Student: The target is a DUF924 domain-containing protein from Gammaproteobacteria.

Target sequence: MSTVPIKPTDILDYWYSDFMQKHWFASTPALDELALVIVLDQFPLNMFRGKPESFRTERKAIDVTLNALKKGFDKQLSKDRLSFLFMPLMHSEKLEEQDLSVALFHRYGLTGNIKFAEHHREIVRMYGRFPHRNAILGRKSIPAEIEYLASKDAFKG

Starting minibinder: SDDDAEFGWFGSGKEGALQEAKAIIIHLLVMKARLKVIKKAIKKADGKEAKKLKARYKRDKKYYKLLLAYLKALMEKYGIDDPETMSDYNYLAN

Computed backbone of the complex, before any changes:
């Protein structure tokens, strides 16, 4: 991403601009919402890895996913695209949304994601949050989280 | 490296780059469709509205071309040449 003269913020600004509000539906609503989820969830995680900006739009991405599910958009997308739609749920620090994540990956037979979804849920079940984010977000780790982060199996995001 | 994040969709190795390419392709598909709608709207618009839509079209087309160039560079860097991704790229480049 850094070898091309396009900045990550240019992509995010394009999608958040007043010109890109929902008034310009030019494809199916399901595909439009999927593209929005990817911009809100995937792009910040990869562009700002290790920085608080990685998580700035996570709640919004989750809410878009939940609305897409309410509208039945998951039934209009191919399997190879569904993992992108559900991914914000796997990044949630709410156990309810983690449970939904695991259920959806099982329901659609997304076998390459199931173990990761279950692993993410177990972390949130055990700690109520993702301990690897503590340092990034300026959150003080508790002793159990410190022990987890020192382990060989610690998830680092 | 981030190889231990198998579903860290952008970032490490060829498999991560392939997932990034797929995500970018989804965006370009939506952008291509939006550009067609804006172009049609320009033909129906009067002077003030047409000028506003032309400015939007020019900005959106610029970002489309930049992201498409980035996708091509990513595919070349990591040797991404699977038939599905190549077919999507060729559609988007035309």
């Amino acid at each position: 991403m850094s070898t091309v003269p396009i900045k990550p913020t240019d992509i995010l600004d394009y999608w958040y601009s007043d010109f890109m509000q929902k008034h310009w539906f030019a494809s199916t609503p399901a595909l439009d919402e999927l593209a929005l989820v990817i911009v809100l969830d995937q792009f910040p995680l990869n562009m700002f890895r290790g920085k608080p900006e990685s998580f700035r739009t996570e709640r919004k991405a989750i809410d878009v996913t939940l609305n897409a599910l309410k509208k039945g958009f998951d039934k209009q997308l191919s399997k190879d695209r569904l993992s992108f739609l559900f991914m914000p749920l796997m990044h949630s620090e709410k156990l309810e949304e983690q449970d939904l994540s695991v259920a959806l990956f099982h329901r659609y037979g997304l076998t390459g994601n199931i173990k990761f979804a279950e692993h993410h849920r177990e972390i949130v079940r055990m700690y109520g949050r993702f301990p690897h984010r503590n340092a990034i977000l300026g959150r003080k780790s508790i002793p159990a989280e410190i022990e987890y982060l020192a382990s060989k199996d610690a998830f680092k995001g | 490296s981030d190889d231990d994040a198998e579903f860290g969709w952008f970032g490490s190795g060829k498999e991560g780059a392939l997932q990034e390419a797929k995500a970018i392709i989804i965006h370009l598909l939506v952008m291509k469709a939006r550009l067609k709608v804006i172009k049609k709207a320009i033909k129906k618009a009067d002077g003030k509205e047409a000028k506003k839509l032309k400015a939007r079209y020019k900005r959106d087309k610029k970002y489309y071309k930049l992201l498409l160039a980035y996708l091509k560079a990513l595919m070349e860097k990591y040797g991404i040449d699977d038939p599905e991704t190549m077919s999507d790229y060729n559609y988007l480049a035309n």

All structures and binding outcomes here come from computed models of the complex, not from measurements.

In the first round, if binder Arg34 is mutated to Val, does binding suffer?

Tutor: Yes, it is predicted to suffer. Position 34, in the binder's first helix, loses a long, positively charged side chain. Neither version is placed reliably on the target, so contacts cannot explain the result. The starting design remains the baseline, our best so far.

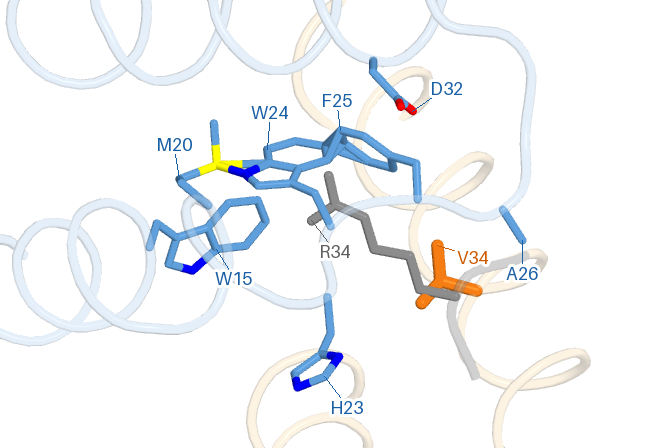
Binder Arg34 to Val, with the old side chain gray, the new one orange, and target residues including Trp15, Trp24 and Asp32 blue. Here and below, any dashes link polar atoms that lie close in one sampled model; the discussion ignores those that don't recur across predictions.

Student: True or false: mutating binder Glu6 to Tyr and Leu29 to Tyr favors binding.

Tutor: False; the pair is predicted to disfavor it and is dropped. Position 6 lies in a loop and position 29 in the first helix. There is still no trustworthy binding arrangement, and neither mutation can be blamed alone.

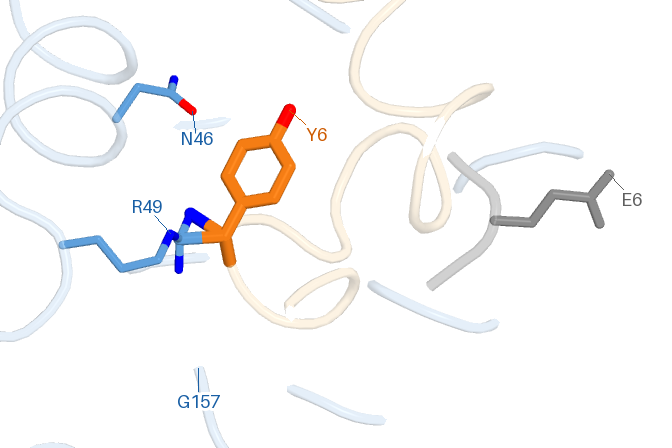
Binder Glu6 to Tyr near target Asn46, Arg49 and Gly157, with the old binder laid onto the new pose.

Student: Is binder Trp9 to Gly deleterious to binding?

Tutor: No, it is predicted to be highly advantageous. The previously unsettled binder now takes a defined position, with loop residue Gly9 just grazing target Met87, Met90, His91 and Phe116. Tryptophan is probably too bulky for this spot, and glycine may also let the loop bend to fit. This variant becomes the baseline.

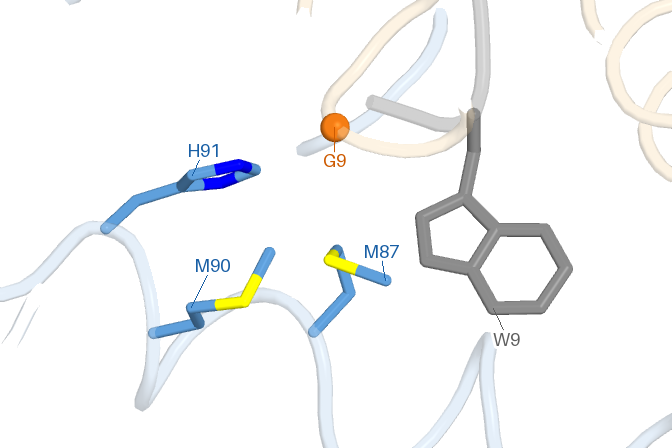
Binder Trp9 to Gly near target Met87, Met90 and His91, with the old binder laid onto the new pose.

Student: Does binding get worse or better with binder Asp2 to Trp?

Tutor: Worse, the models suggest. Asp2, in the loop, has no lasting target contact, whereas tryptophan lies against target Lys115, Phe116 and His119 and hydrogen-bonds to that histidine. But the binder shifts. Despite some new contacts elsewhere, its Glu6 loses a backbone hydrogen bond to target Arg49, and its Phe10 leaves target Ser83 and Met87. Those losses may outweigh the gains. Asp2 stays.

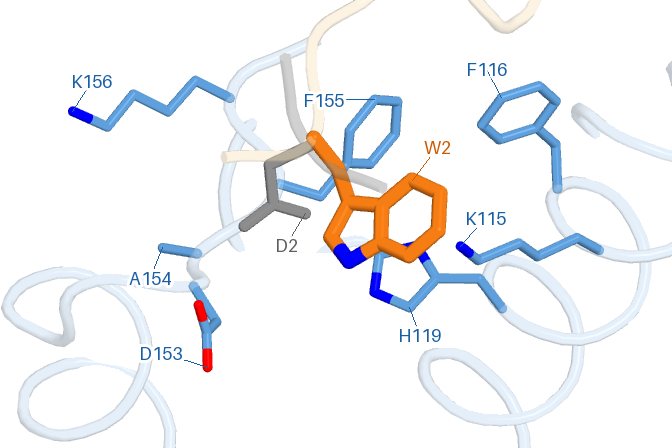
Binder Asp2 to Trp, with target residues including Lys115, Phe116 and His119.

Student: Would binder Val37 to Asn be preferred over the baseline?

Tutor: No, the baseline is predicted to bind better and is kept. Val37, in the first helix, rests against target Ala26; asparagine instead hydrogen-bonds to that residue's backbone. The binder moves, and its Glu6 and Gly8 lose backbone hydrogen bonds to target Arg49 and Asn46, respectively. The new polar contact apparently does not compensate.

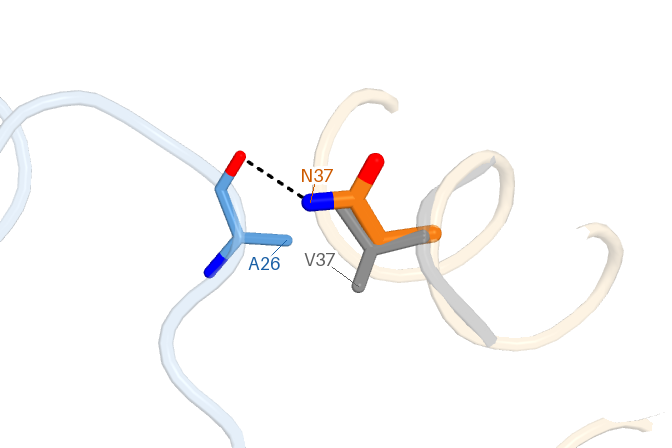
Binder Val37 to Asn beside target Ala26, with the old binder laid onto the new pose.

Student: If binder Gly9 is mutated to Phe, does binding suffer?

Tutor: Yes, predicted binding suffers greatly. Glycine sits lightly against the target around Met87 and His91, but with phenylalanine the binder has no dependable placement. As with tryptophan, the likely problem is too little room for an aromatic ring. Gly9 stays.

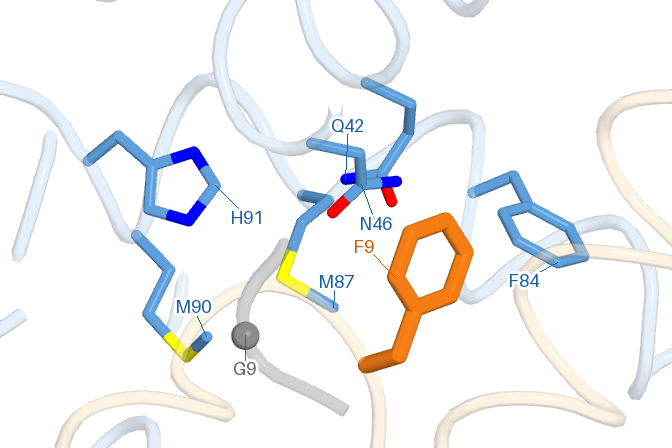
Binder Gly9 to Phe near target Met87, Met90 and His91, with the variant laid onto the earlier pose.

Student: True or false: binder Leu66 to Val favors binding.

Tutor: False; it is predicted to disfavor binding strongly. At this second-helix position, both residues touch target Val4, so the local contact explains little. The binder shifts, however, losing the backbone hydrogen bonds from its loop to target Arg49 and Asn46. Valine is shorter and less suited to helices, which might alter how the binder sits. Leu66 is retained.

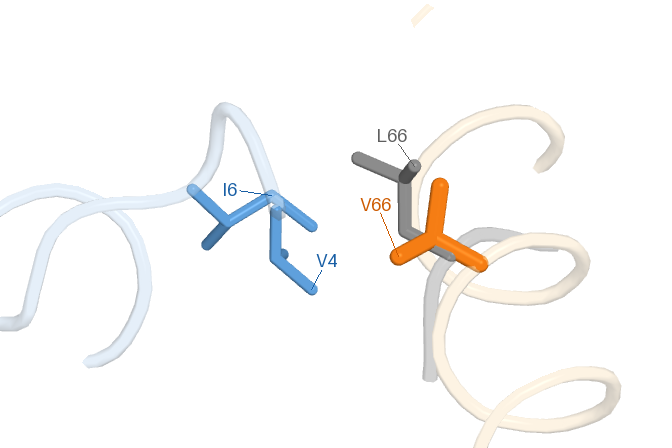
Binder Leu66 to Val, with target Val4 and Ile6.

Student: Is binder Lys22 to Tyr deleterious?

Tutor: Yes, severely so in the prediction. Lys22, in the first helix, lies against target Phe84, whereas the tyrosine variant cannot be placed with confidence. Lysine's flexible hydrocarbon stem may fit along that ring in a way a rigid aromatic cannot. The baseline is unchanged.

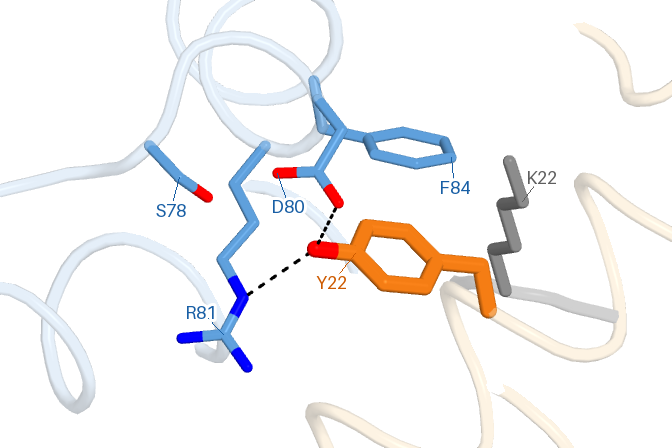
Binder Lys22 to Tyr, with target Ser78, Asp80, Arg81 and Phe84.

Student: Does binding get worse or better with binder Phe10 to Ser plus Asp60 to Val?

Tutor: Much worse, by the prediction. In the baseline, loop residue Phe10 nestles among target Gln42, Ser83, Phe84 and Met87, while Asp60 in the second helix meets target Tyr14. The variant has no reliable docked position. Removing the large ring could leave a gap, but the loss of aspartate may matter too. Neither mutation is kept.

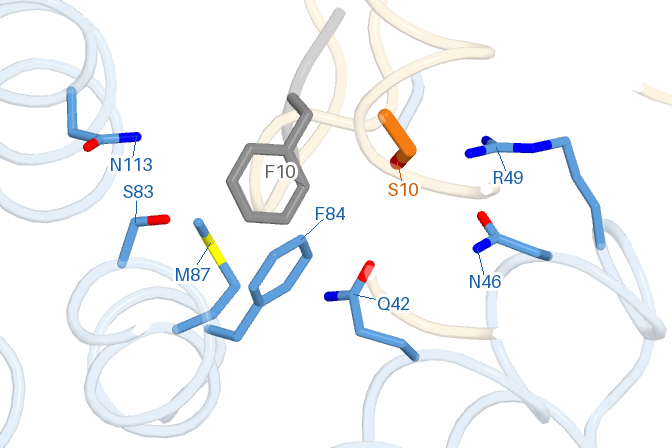
Binder Phe10 to Ser near target Gln42, Ser83, Phe84 and Met87, with the variant laid onto the earlier pose.

Student: Would binder Glu6 to Asp plus Ile24 to Leu be preferred over the baseline?

Tutor: Yes, it is predicted to bind better. Asp6 keeps the backbone hydrogen bond to target Arg49, and adds contact with target Phe155 and a backbone-to-backbone hydrogen bond with target Gly157. Leu24, in the first helix, touches target Phe43 as isoleucine does. Both mutations preserve chemistry while adjusting shape, which may refine the fit, though their contributions cannot be separated. Both enter the baseline.

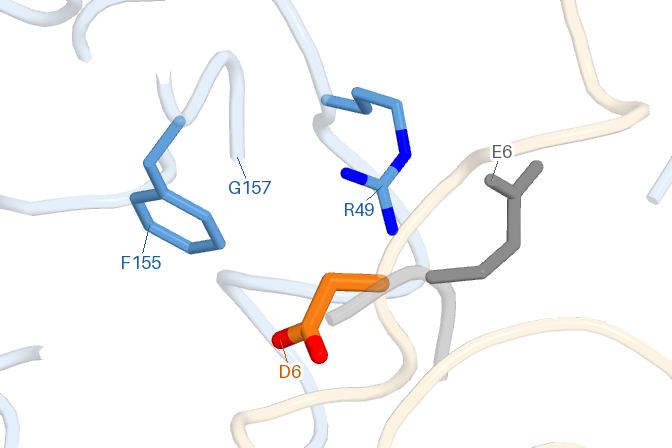
Binder Glu6 to Asp, with target Arg49, Phe155 and Gly157.

Student: If binder Phe10 is mutated to Tyr and Leu24 to Val, does binding suffer?

Tutor: Yes, the predicted loss is large. Tyr10 keeps phenylalanine's neighbors and adds hydrogen bonds to target Ser83 and the backbone of Phe84, while Val24 still reaches target Phe43. The contacts give no clear explanation. Burying a hydroxyl may cost more than its bonds repay, or the smaller valine may fill its space poorly. The pair is dropped.

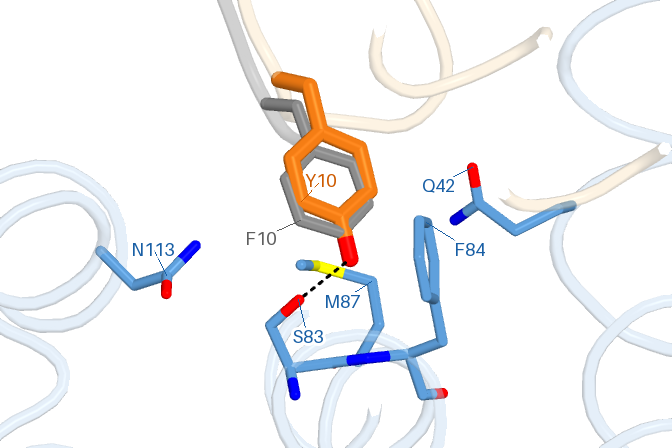
Binder Phe10 to Tyr, with target residues including Gln42, Ser83, Phe84 and Met87.

Student: True or false: binder Val37 to Leu favors binding.

Tutor: False; modelled binding weakens. Valine touches target Trp24 and Ala26 in this baseline, while leucine meets target Phe25 instead. The longer side chain perhaps fits this stretch less comfortably, despite being hydrophobic too. Val37 stays.

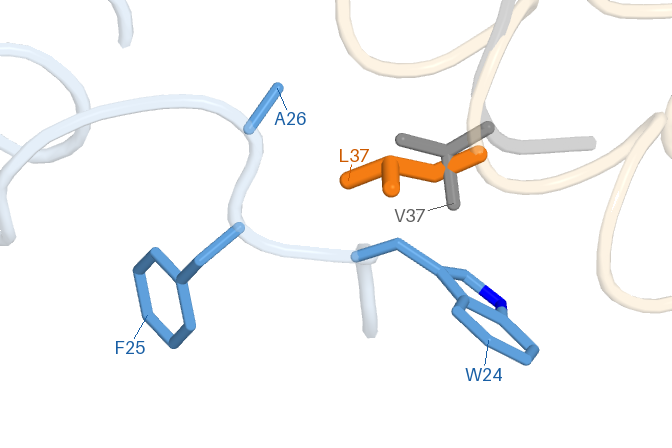
Binder Val37 to Leu, with target Trp24, Phe25 and Ala26.

Student: Is binder His27 to Val deleterious?

Tutor: No, it is predicted to be advantageous. His27, in the first helix, hydrogen-bonds to the backbone of target Ala35 and touches target Val39 and Phe43. Valine gives up that bond but fits against target Trp15, Ala35, Ile38, Val39 and Phe43, a nonpolar patch that plausibly prefers a compact hydrophobic partner. Elsewhere, binder Arg56 and Arg59 gain salt bridges to target Asp18. Val27 joins the baseline.

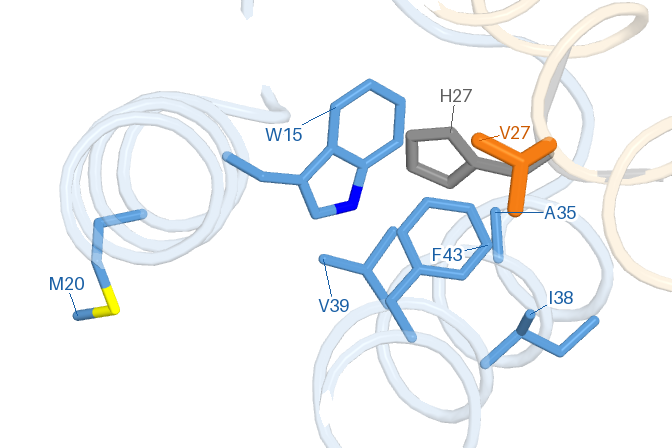
Binder His27 to Val, with target residues including Trp15, Ala35, Ile38, Val39 and Phe43.

Student: Does binding get worse or better with binder Phe7 to Glu?

Tutor: Worse is the expectation. Phe7, in the loop, only brushes target Gln42, Asn46 and Arg49. Glutamate makes fuller contact, including a hydrogen bond to target His132 and a salt bridge with target Arg133. Yet binder Asp6 and Gly8 lose their backbone hydrogen bonds to target Arg49 and Asn46, suggesting that the new partners pull the loop out of place. Phe7 is retained.

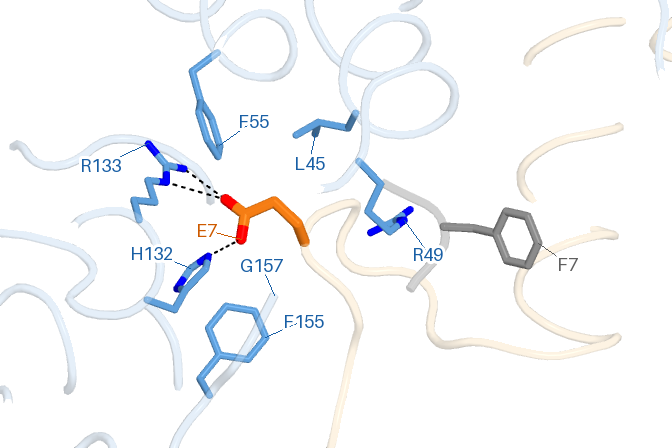
Binder Phe7 to Glu near target Arg49, His132 and Arg133, with the old binder laid onto the new pose.

Student: Would binder Val37 to Ala be preferred over the baseline?

Tutor: No, the two are predicted to bind about equally. Valine now only skims target Trp24 and Ala26, and alanine makes no consistent contact, so trimming it seems to sacrifice little. The baseline keeps Val37.

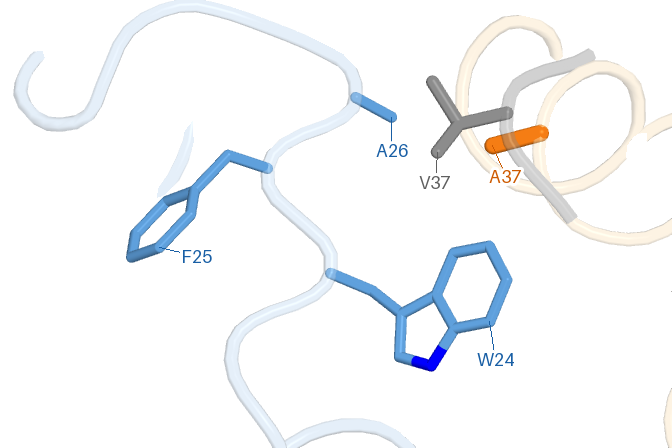
Binder Val37 to Ala, with target Trp24, Phe25 and Ala26.

Student: Which design comes out best overall?

Tutor: The one combining Glu6 to Asp, Trp9 to Gly, Ile24 to Leu and His27 to Val. Its interface is modelled with confidence, and its predicted binding is far better than the starting design's.

Final sequence: SDDDADFGGFGSGKEGALQEAKALIIVLLVMKARLKVIKKAIKKADGKEAKKLKARYKRDKKYYKLLLAYLKALMEKYGIDDPETMSDYNYLAN

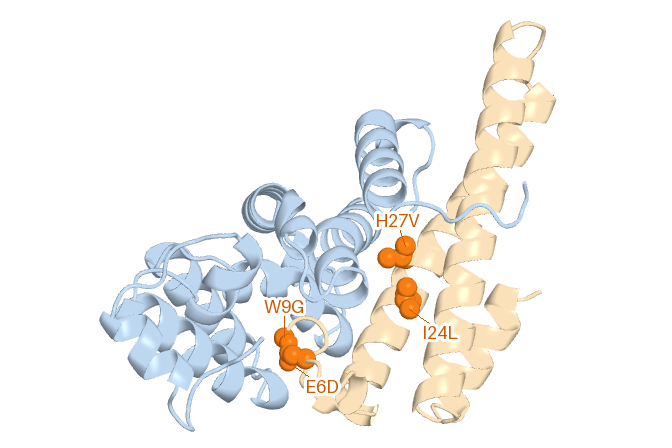
The final complex, with the target pale blue, the binder pale orange, and side chains that differ from the start as orange spheres.

Student: What does this target want from a binder?

Tutor: In the binder's loop, the predictions favor glycine at position 9 and Phe10 against target Phe84 and Met87. They also favor backbone hydrogen bonds from binder Asp6 to target Arg49, and from binder Gly8 to target Gln42, Asn46 and His91.

In the first helix, they favor compact, nonpolar Val27 on the patch around target Val39, Leu24 against target Phe43, and flexible Lys22 along target Phe84. Leu24 and Asp6 are supported only as a pair. Binder Arg34 supplies a positive charge for target Asp32, while position 37 accepts valine or alanine.

In the second helix, they favor Leu66 over valine, beside target Ile6. The final model also pairs binder Arg56 and Arg59 with target Asp18, and sets binder Tyr63, Leu67 and Tyr70 against target Tyr14, Phe43 and Met47, respectively, though no round varies those positions.

The predictions argue against aromatics at binder position 9, Tyr at 22, and Asn or Leu at 37. They also disfavor contacts gained at the expense of the loop's backbone hydrogen bonds, as with Trp at 2 or Glu at 7.